Walk-through of a computed minibinder against a PemK/MazF family toxin

The target is a type II toxin-antitoxin system toxin of the PemK/MazF family, from Candidatus Saccharibacteria; the sequence shown may be one domain of it. The binder is a 75-residue minibinder. All structures and binding outcomes described here are computed predictions; none has been measured.

Target sequence: MEEANLSVEEKRFLEWMERKERIHNVGRLPAISEREVWWVAVGENVGVEINGKSGRLSRPVLVYKKLSKFGFLGIPLTTQEHTGSWYVSFEFQGKMSYAALAQIRVMSVSRLYGNAIGQISRADFKAICKGFDSLYHFDFPAPLE

Starting binder sequence: MNAREAKEAALELVEVMRERVGDHPDALEALDKIEEWLSRTRIDDPEFGLRFFLMQIEALEELLPDMLEEIEREQ

This is the structural model for those sequences.
């Protein structure tokens, strides 16, 4: 039986498990609004999923839709340049940012740090909404007959 | 697994979560809103639809402990 070698990634997974427990135990319920950008503890994830950066394992995330007081649909942001229909680019606080449309997911509000970093413009938010229209259709529903 | 099956699995997970939270009105209301959102979400791209619902299953599995801990604290 070969012994698993503890790599930098394995150490970060263990660190993430400990941090995740602390986030859970604190249980923050900050008030959020659509178009806000927050630092979010996204942690270490699997495969092509976006990981957090730095020692906090965090990344800026756009609040796309508020689902409930517990959760929201979040879109991770990156400053690494991307092209194509899966990303929407915009300038945020003096830097080019890219919204990773394929990585939208339900997120607990307990993952949020501090206060909102800021809010993207209505024009940029509309561009992100339009990007989704070409890929998939999200409705918060009206009942169809 | 396809997108339709993943959506069904996500909705089934919400039902399991309802049983786990019991008769806590606030928790049940949150689960109702999540269920309504998931059930009404339509994603035309089959590949995205599959990834979307699989991702939400993972997110719900992470959310449940947060809900249970809060319910316990209220008691």
């Amino acid at each position: 039986m070969e012994e698993a070698n503890l790599s930098v990634e394995e150490k970060r997974f263990l660190e993430w498990m400990e941090r995740k427990e602390r986030i859970h135990n604190v249980g923050r319920l900050p008030a959020i609004s659509e178009r806000e950008v927050w630092w979010v503890a996204v942690g270490e994830n699997v495969g092509v999923e976006i990981n957090g950066k730095s020692g906090r394992l965090s990344r800026p995330v756009l609040v796309y839709k508020k689902l409930s007081k517990f959760g929201f649909l979040g879109i991770p942001l990156t400053t690494q340049e991307h092209t194509g229909s899966w990303y929407v680019s915009f300038e945020f606080q003096g830097k080019m940012s890219y919204a990773a449309l394929a990585q939208i997911r339900v997120m607990s509000v307990s993952r949020l740090y501090g206060n909102a970093i800021g809010q993207i413009s209505r024009a940029d938010f509309k561009a992100i909404c339009k990007g989704f229209d070409s890929l998939y259709h999200f409705d918060f529903p009206a009942p169809l007959e | 697994m396809n997108a339709r099956e993943a959506k069904e699995a996500a909705l089934e997970l919400v039902e399991v979560m309802r049983e786990r939270v019991g008769d806590h009105p606030d928790a049940l209301e949150a689960l109702d809103k999540i269920e309504e959102w998931l059930s009404r979400t339509r994603i035309d791209d089959p590949e995205f639809g599959l990834r979307f619902f699989l991702m939400q299953i993972e997110a719900l599995e992470e959310l449940l402990p947060d809900m249970l801990e809060e319910i316990e604290r209220e008691q």

The site on the target mixes greasy and charged ground. Leu67, Phe70, Leu73, Val106 and Tyr136 offer hydrophobic surface, while Lys20, Lys69, Arg105 and Arg111 bring positive charge. The binder meets it mainly with its second and third helices and the loop between them. In the starting model, binder Trp37 lies against target Leu73 and Val106, and binder Glu62 forms salt bridges with target Lys20, Arg105 and Arg111. Each design below is compared with the current lead, the best design so far.

1. The first design carries three mutations, R40E, F48Q and E61R. Arg40, on helix 2, only grazes the target's tail around Asp139 and Pro141. Phe48, on helix 3, rests on target Trp86, Ala102 and Tyr136, and Glu61 has no steady contact. The design is a better predicted binder and becomes the current lead. Gln48 now hydrogen-bonds to Trp86 and still lies against it, while Glu40 and Arg61 touch nothing steadily. Removing a positive charge near Arg105 and Arg111 may help, but the three mutations cannot be separated.

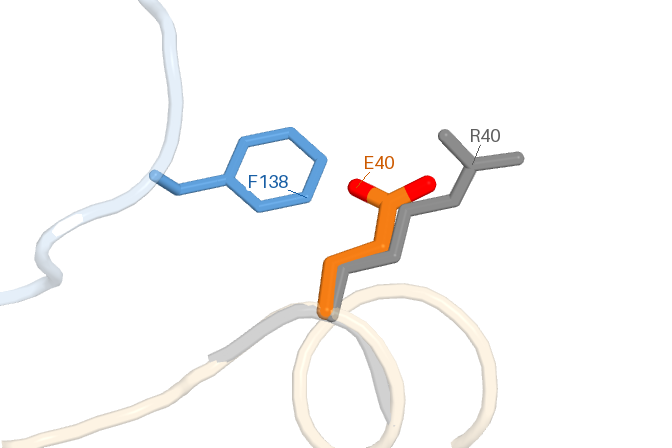
R40E near target Phe138, with the old side chain gray, the new one orange and the target blue; the old binder is laid onto the new pose. Each close-up shows one of several predicted models, with close polar atoms joined by dashes; the discussion ignores those that don't recur across predictions.

2. The next design combines I43A and E74Q. Ile43, in the loop, makes slight contact with target Trp86, Leu135 and Tyr136; Glu74, near the end of helix 3, forms a salt bridge with target Lys69. The pair is predicted to diminish binding, so the lead stays. Ala43 still reaches Tyr136, but Gln74 just brushes Lys69. A neutral side chain cannot keep a salt bridge, which may be part of the cost.

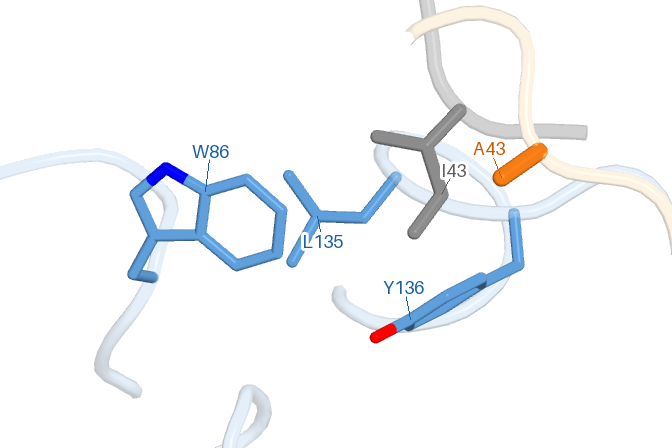
I43A beside target Trp86, Leu135 and Tyr136.

3. Here D44M joins L63H. Asp44, in the loop, lightly meets target His137, and Leu63, on helix 3, sits against target Ser108. The design is a far poorer predicted binder and is dropped. The model gives no trustworthy placement for it, so there are no new contacts to read. Trading greasy Leu63 for a polar ring is one plausible problem, though D44M could equally be to blame.

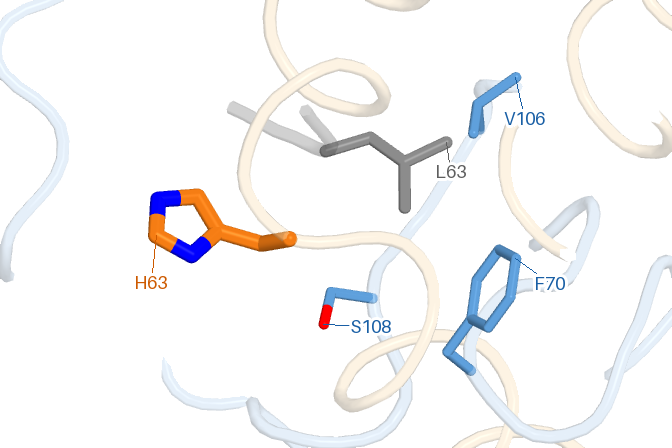
L63H near target Phe70, Val106 and Ser108, with the variant laid onto the earlier design's pose.

4. This design makes W37F and T41V together. Trp37, on helix 2, covers target Leu73, Ile104 and Val106, while Thr41, in the loop, touches target Tyr136. The double mutation is predicted to boost binding, and both changes are carried forward. Phe37 keeps Leu73, Val41 keeps Tyr136, and binder Glu69 gains a hydrogen bond to target His24. A smaller aromatic ring and a greasier loop residue both seem to suit this surface, but their shares are unknown.

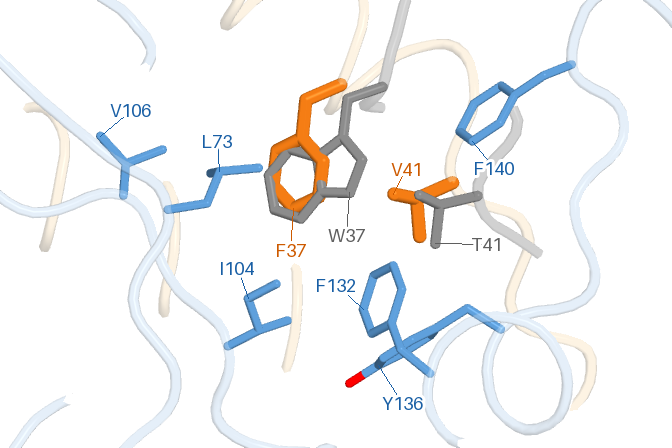
W37F and T41V with target Leu73, Ile104, Val106, Phe132, Tyr136 and Phe140.

5. A single mutation, F52Y, adds one hydroxyl group to a helix 3 residue that lies against target Tyr136. Binding is predicted to diminish greatly, and the lead is unchanged. The modelled complex is too uncertain to supply new contacts. The likely reason is that the added polar group is poorly accommodated in a mostly greasy spot.

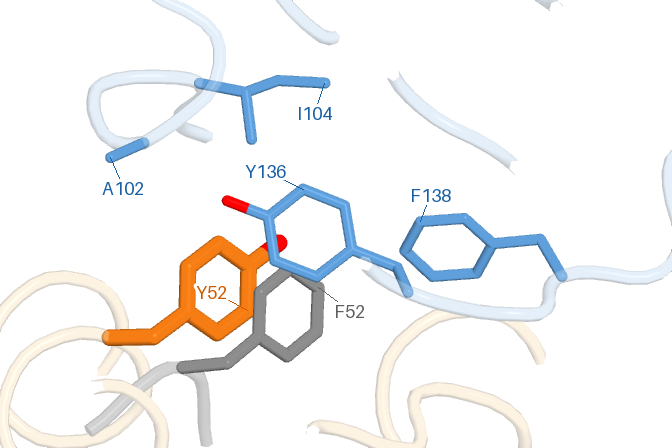
F52Y near target Ala102, Ile104, Tyr136 and Phe138.

6. R73M replaces a charged residue near the end of helix 3. Arg73 skims the target from His24 to Gly27. The design is a poorer predicted binder, so Arg73 is retained. Met73 makes only a faint contact with target Arg28. Both sets of contacts are slight, and they do not clearly explain the loss.

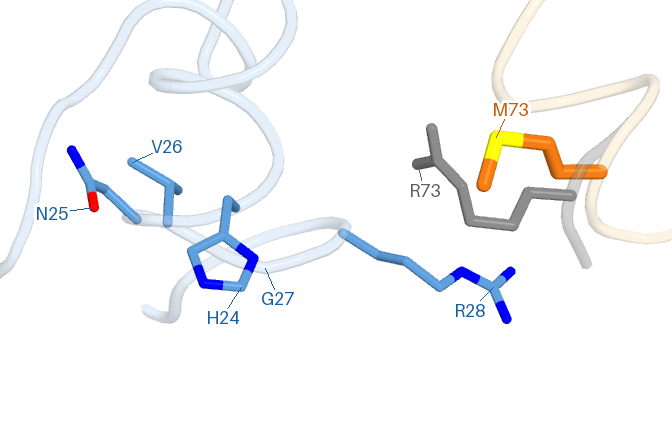
R73M near target His24, Asn25, Val26, Gly27 and Arg28.

7. L60M swaps one greasy side chain for a more flexible one on helix 3, where Leu60 lightly touches target Val106. It is predicted to boost binding strongly, and Met60 joins the current lead. Met60 itself has no steady contact with the target. Elsewhere, the backbone of binder Asp26 gains a hydrogen bond to target Ser68, while binder Lys33 loses one to the backbone of target Leu67. These exchanges do not account for so large a gain.

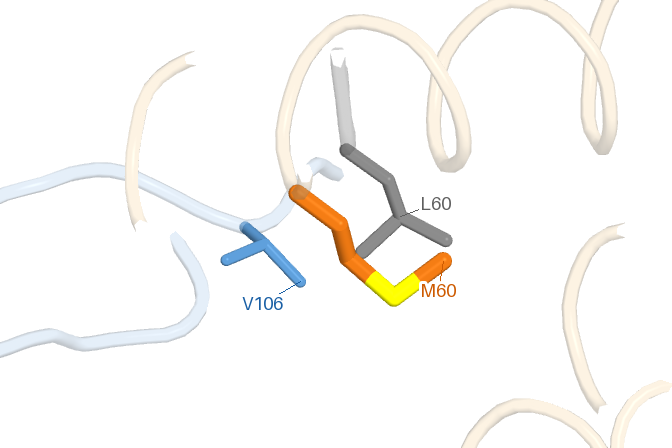
L60M beside target Val106.

8. Three mutations come together: A30P, F37H and E62W. On helix 2, Ala30 sits against target Leu67 and Phe37 against target Leu73, Ile104 and Phe132. On helix 3, Glu62 holds salt bridges with target Arg105 and Arg111. The design is a far poorer predicted binder and goes no further. No reliable pose emerges. Proline tends to disrupt helices, and tryptophan cannot replace glutamate's charge, so there are several possible culprits.

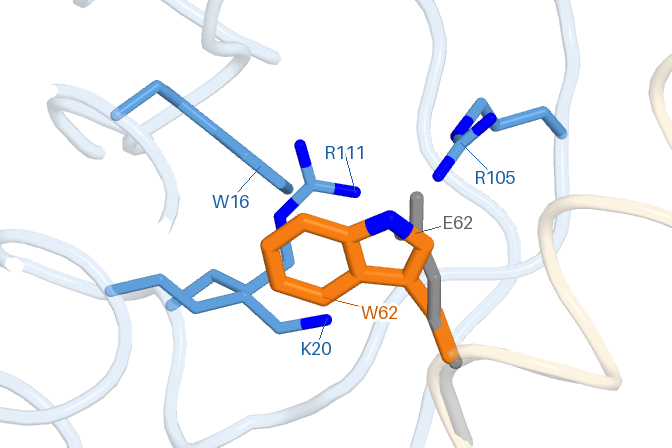
E62W near target Trp16, Lys20, Arg105 and Arg111, with the variant laid onto the earlier design's pose.

9. This design joins A27N, F37L and Q56W. Ala27 touches target Phe70, and Phe37 covers Leu73, Ile104 and Phe132. Gln56, on helix 3, hydrogen-bonds to the backbone of target Ile104 and Val106 and lies along Arg105. The combination is predicted to diminish binding severely, leaving the lead in place. The model cannot settle on an arrangement. Tryptophan is much bulkier than glutamine and would be unlikely to keep both backbone hydrogen bonds, but the other two changes may matter as well.

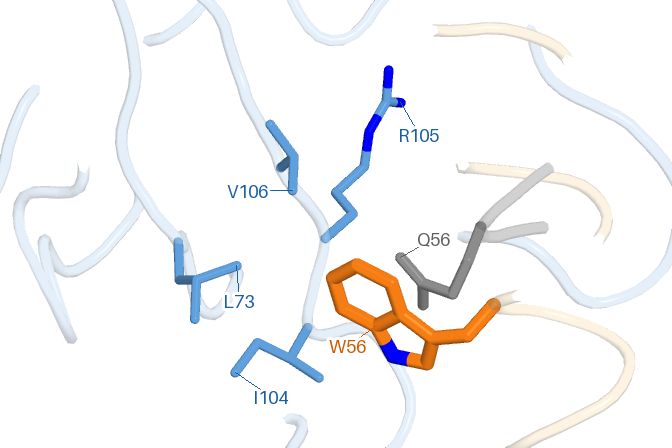
Q56W near target Leu73, Ile104, Arg105 and Val106.

10. A30I, Q48Y and R51Y all add bulk or an aromatic ring. Ala30 sits against target Leu67, Gln48 lies on target Trp86, and Arg51, on helix 3, has no steady contact. The result is a far poorer predicted binder, and none of the three is kept. Again the pose is unreliable. Extra size where the helices sit close to the target is a reasonable suspect, though no single mutation can be singled out.

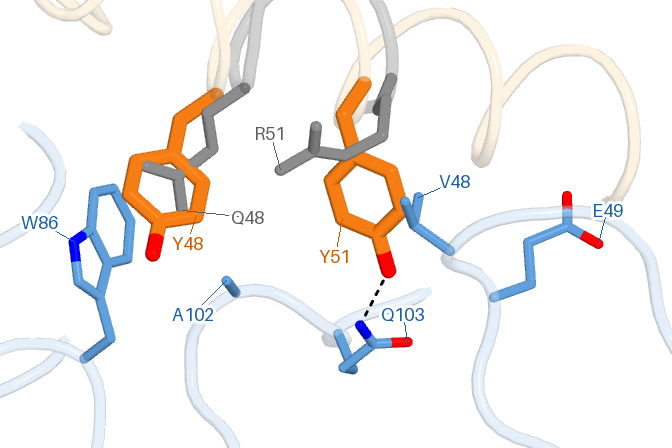
Q48Y and R51Y near target Val48, Glu49, Trp86, Ala102 and Gln103.

11. A59L enlarges a small helix 3 residue that rests on target Val106. Alone, it is predicted to diminish binding greatly, and Ala59 stays. The computed complex is too uncertain to yield contacts. Leucine is greasy like alanine but larger, so lack of room is the likelier explanation.

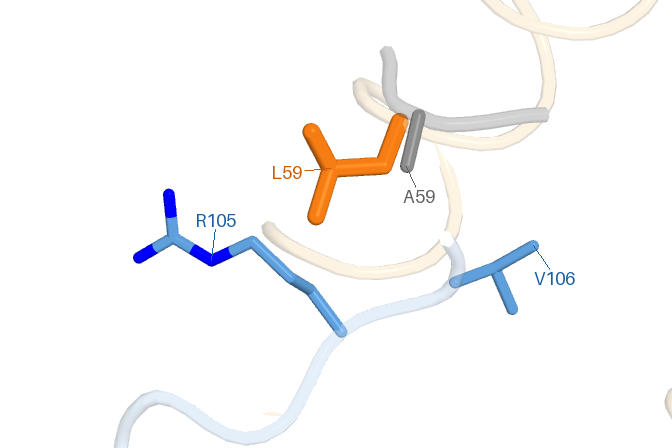
A59L beside target Arg105 and Val106.

12. The next design carries I43Y, L63V and E69F. Ile43 touches target Tyr136, Leu63 meets Ser108, and Glu69, on helix 3, leans on His24. Together they make a poorer predicted binder, so the lead holds. Tyr43 loses steady contact, whereas Val63 reaches Val106, Met107 and Ser108, and Phe69 reaches His24 and Gly27. Binder Arg42 also gains a salt bridge with target Asp139, and binder Arg73 a hydrogen bond to the backbone of Gly27. The loss at position 43 may outweigh these gains, but that is uncertain.

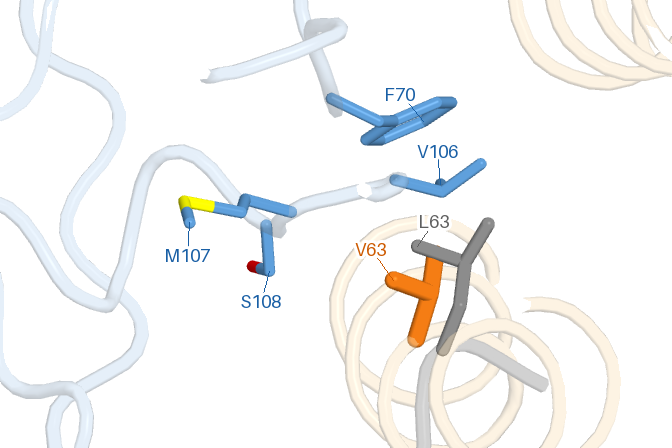
L63V near target Phe70, Val106, Met107 and Ser108.

13. D66Q and E74L both remove negative charge from helix 3. Asp66 hydrogen-bonds to target His24, Ser108 and Ser110, and Glu74 pairs with Lys69. The design is predicted to bind far more weakly, and both acids remain in the lead. Gln66 keeps only the Ser108 hydrogen bond, and Leu74 hardly meets Lys69. Binder His24 and Ala27 also leave target Phe70, and the Asp26 backbone bond to Ser68 disappears. Losing charge and hydrogen bonds fits the drop, though the two mutations are not separated.

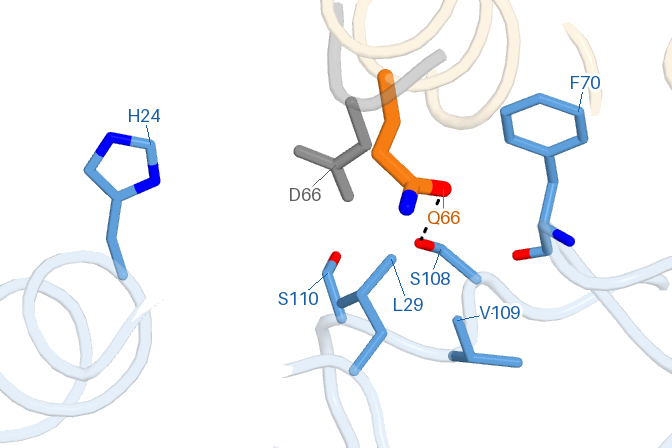
D66Q near target His24, Leu29, Phe70, Ser108, Val109 and Ser110.

14. S39L places a greasy residue on helix 2 where Ser39 has no steady target contact. Predicted binding is essentially unchanged, and Ser39 is kept. Leu39 makes no steady contact either, which is probably why the swap matters so little.

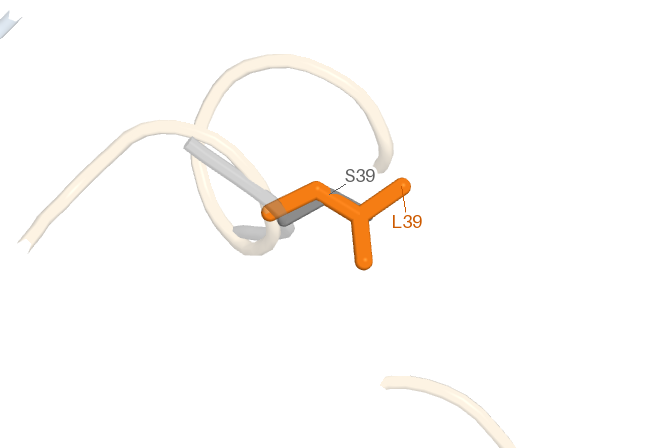
S39L, with the old binder laid onto the new pose and no target residue close enough to be drawn.

15. Q48N shortens the side chain that lies on target Trp86 while keeping its amide group. This one mutation yields a far poorer predicted binder, so Gln48 stays. Asn48 has only a marginal contact with Trp86, and the Asp26 backbone bond to Ser68 is lost. The shorter side chain probably reaches Trp86 less well.

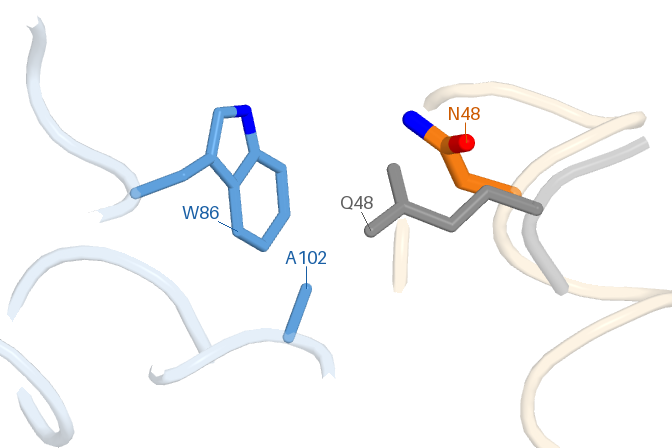
Q48N beside target Trp86 and Ala102.

16. A30H and M67H put two histidines into the interface. Ala30 sits against target Leu67, and Met67, on helix 3, covers target Phe70. The pair is predicted to diminish binding sharply and is not adopted. No dependable pose is available. Histidine is more polar than either original residue, a likely handicap beside greasy Leu67 and Phe70, but the blame cannot be divided.

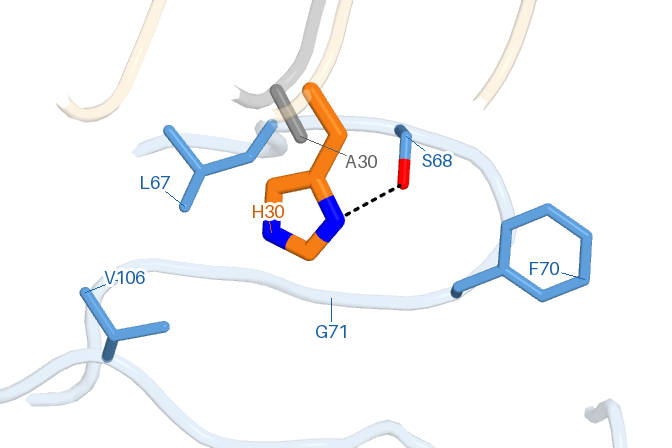
A30H near target Leu67, Ser68, Phe70, Gly71 and Val106.

17. L63I and E70Q are both conservative changes on helix 3. Leu63 touches target Ser108, and Glu70 lies against Leu29 and Phe70. Even so, the design is a far poorer predicted binder, and the lead survives. Ile63 reaches Val106 as well as Ser108, and Gln70 keeps both its neighbors. Only the Asp26 backbone bond to Ser68 vanishes, so the contacts explain little of the loss.

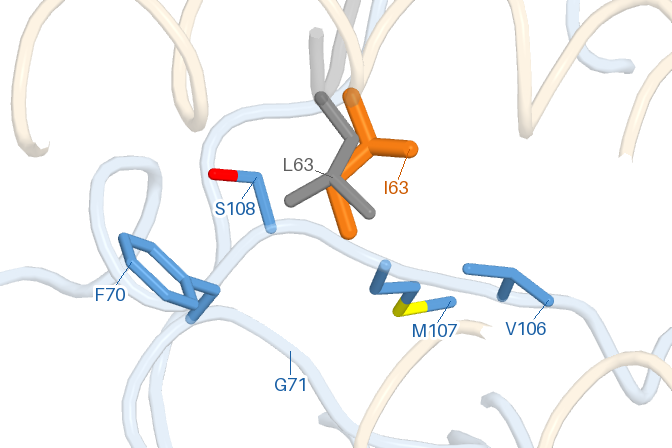
L63I near target Phe70, Gly71, Val106, Met107 and Ser108.

18. F37L tests position 37 alone, exchanging an aromatic ring for a smaller greasy side chain. Phe37 covers target Leu73, Ile104 and Phe132. The mutation is predicted to diminish binding greatly, so Phe37 remains. Leu37 keeps Leu73 but loses Ile104 and Phe132, and the Asp26 backbone bond to Ser68 goes too. Leucine probably fills less of this pocket than the ring does.

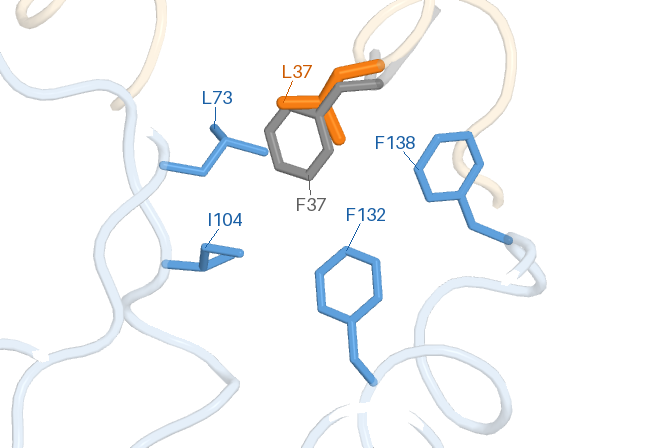
F37L near target Leu73, Ile104, Phe132 and Phe138.

The best design overall is therefore the lead set by L60M, which also carries R40E, F48Q, E61R, W37F and T41V. It is a far better predicted binder than the starting design.

Final binder sequence: MNAREAKEAALELVEVMRERVGDHPDALEALDKIEEFLSEVRIDDPEQGLRFFLMQIEAMRELLPDMLEEIEREQ

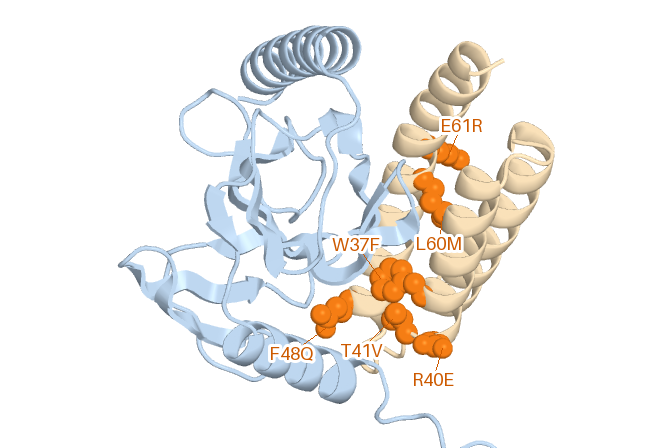
The whole final complex, with the target pale blue, the binder pale orange and the side chains that differ from the start shown as orange spheres.

What this target wants from a binder, as far as the predictions go, is a close greasy fit framed by negative charge. Position 37 favors phenylalanine: leucine fails there alone, while the step from tryptophan succeeds only in company with T41V. Position 52 also favors phenylalanine, without tyrosine's hydroxyl. Position 59 favors small alanine, and position 30 probably does too, though its replacements were always tested alongside others. Position 48 favors glutamine, long enough to lie on target Trp86; asparagine falls short.

Acids suit the basic and polar patches: Glu62 faces Arg105 and Arg111, Glu74 faces Lys69, and Asp66 serves His24, Ser108 and Ser110. Every design that replaces one of them is predicted to do worse, but always with other mutations present. Leu63, Ile43 and Gln56 are likewise best left alone, with the same doubt. Met60 is strongly favored for reasons the contacts do not reveal, and Ser39 seems free to vary. The predictions advise against added bulk at tight spots, polar groups against greasy ones, and the loss of acids facing the target's positive charges.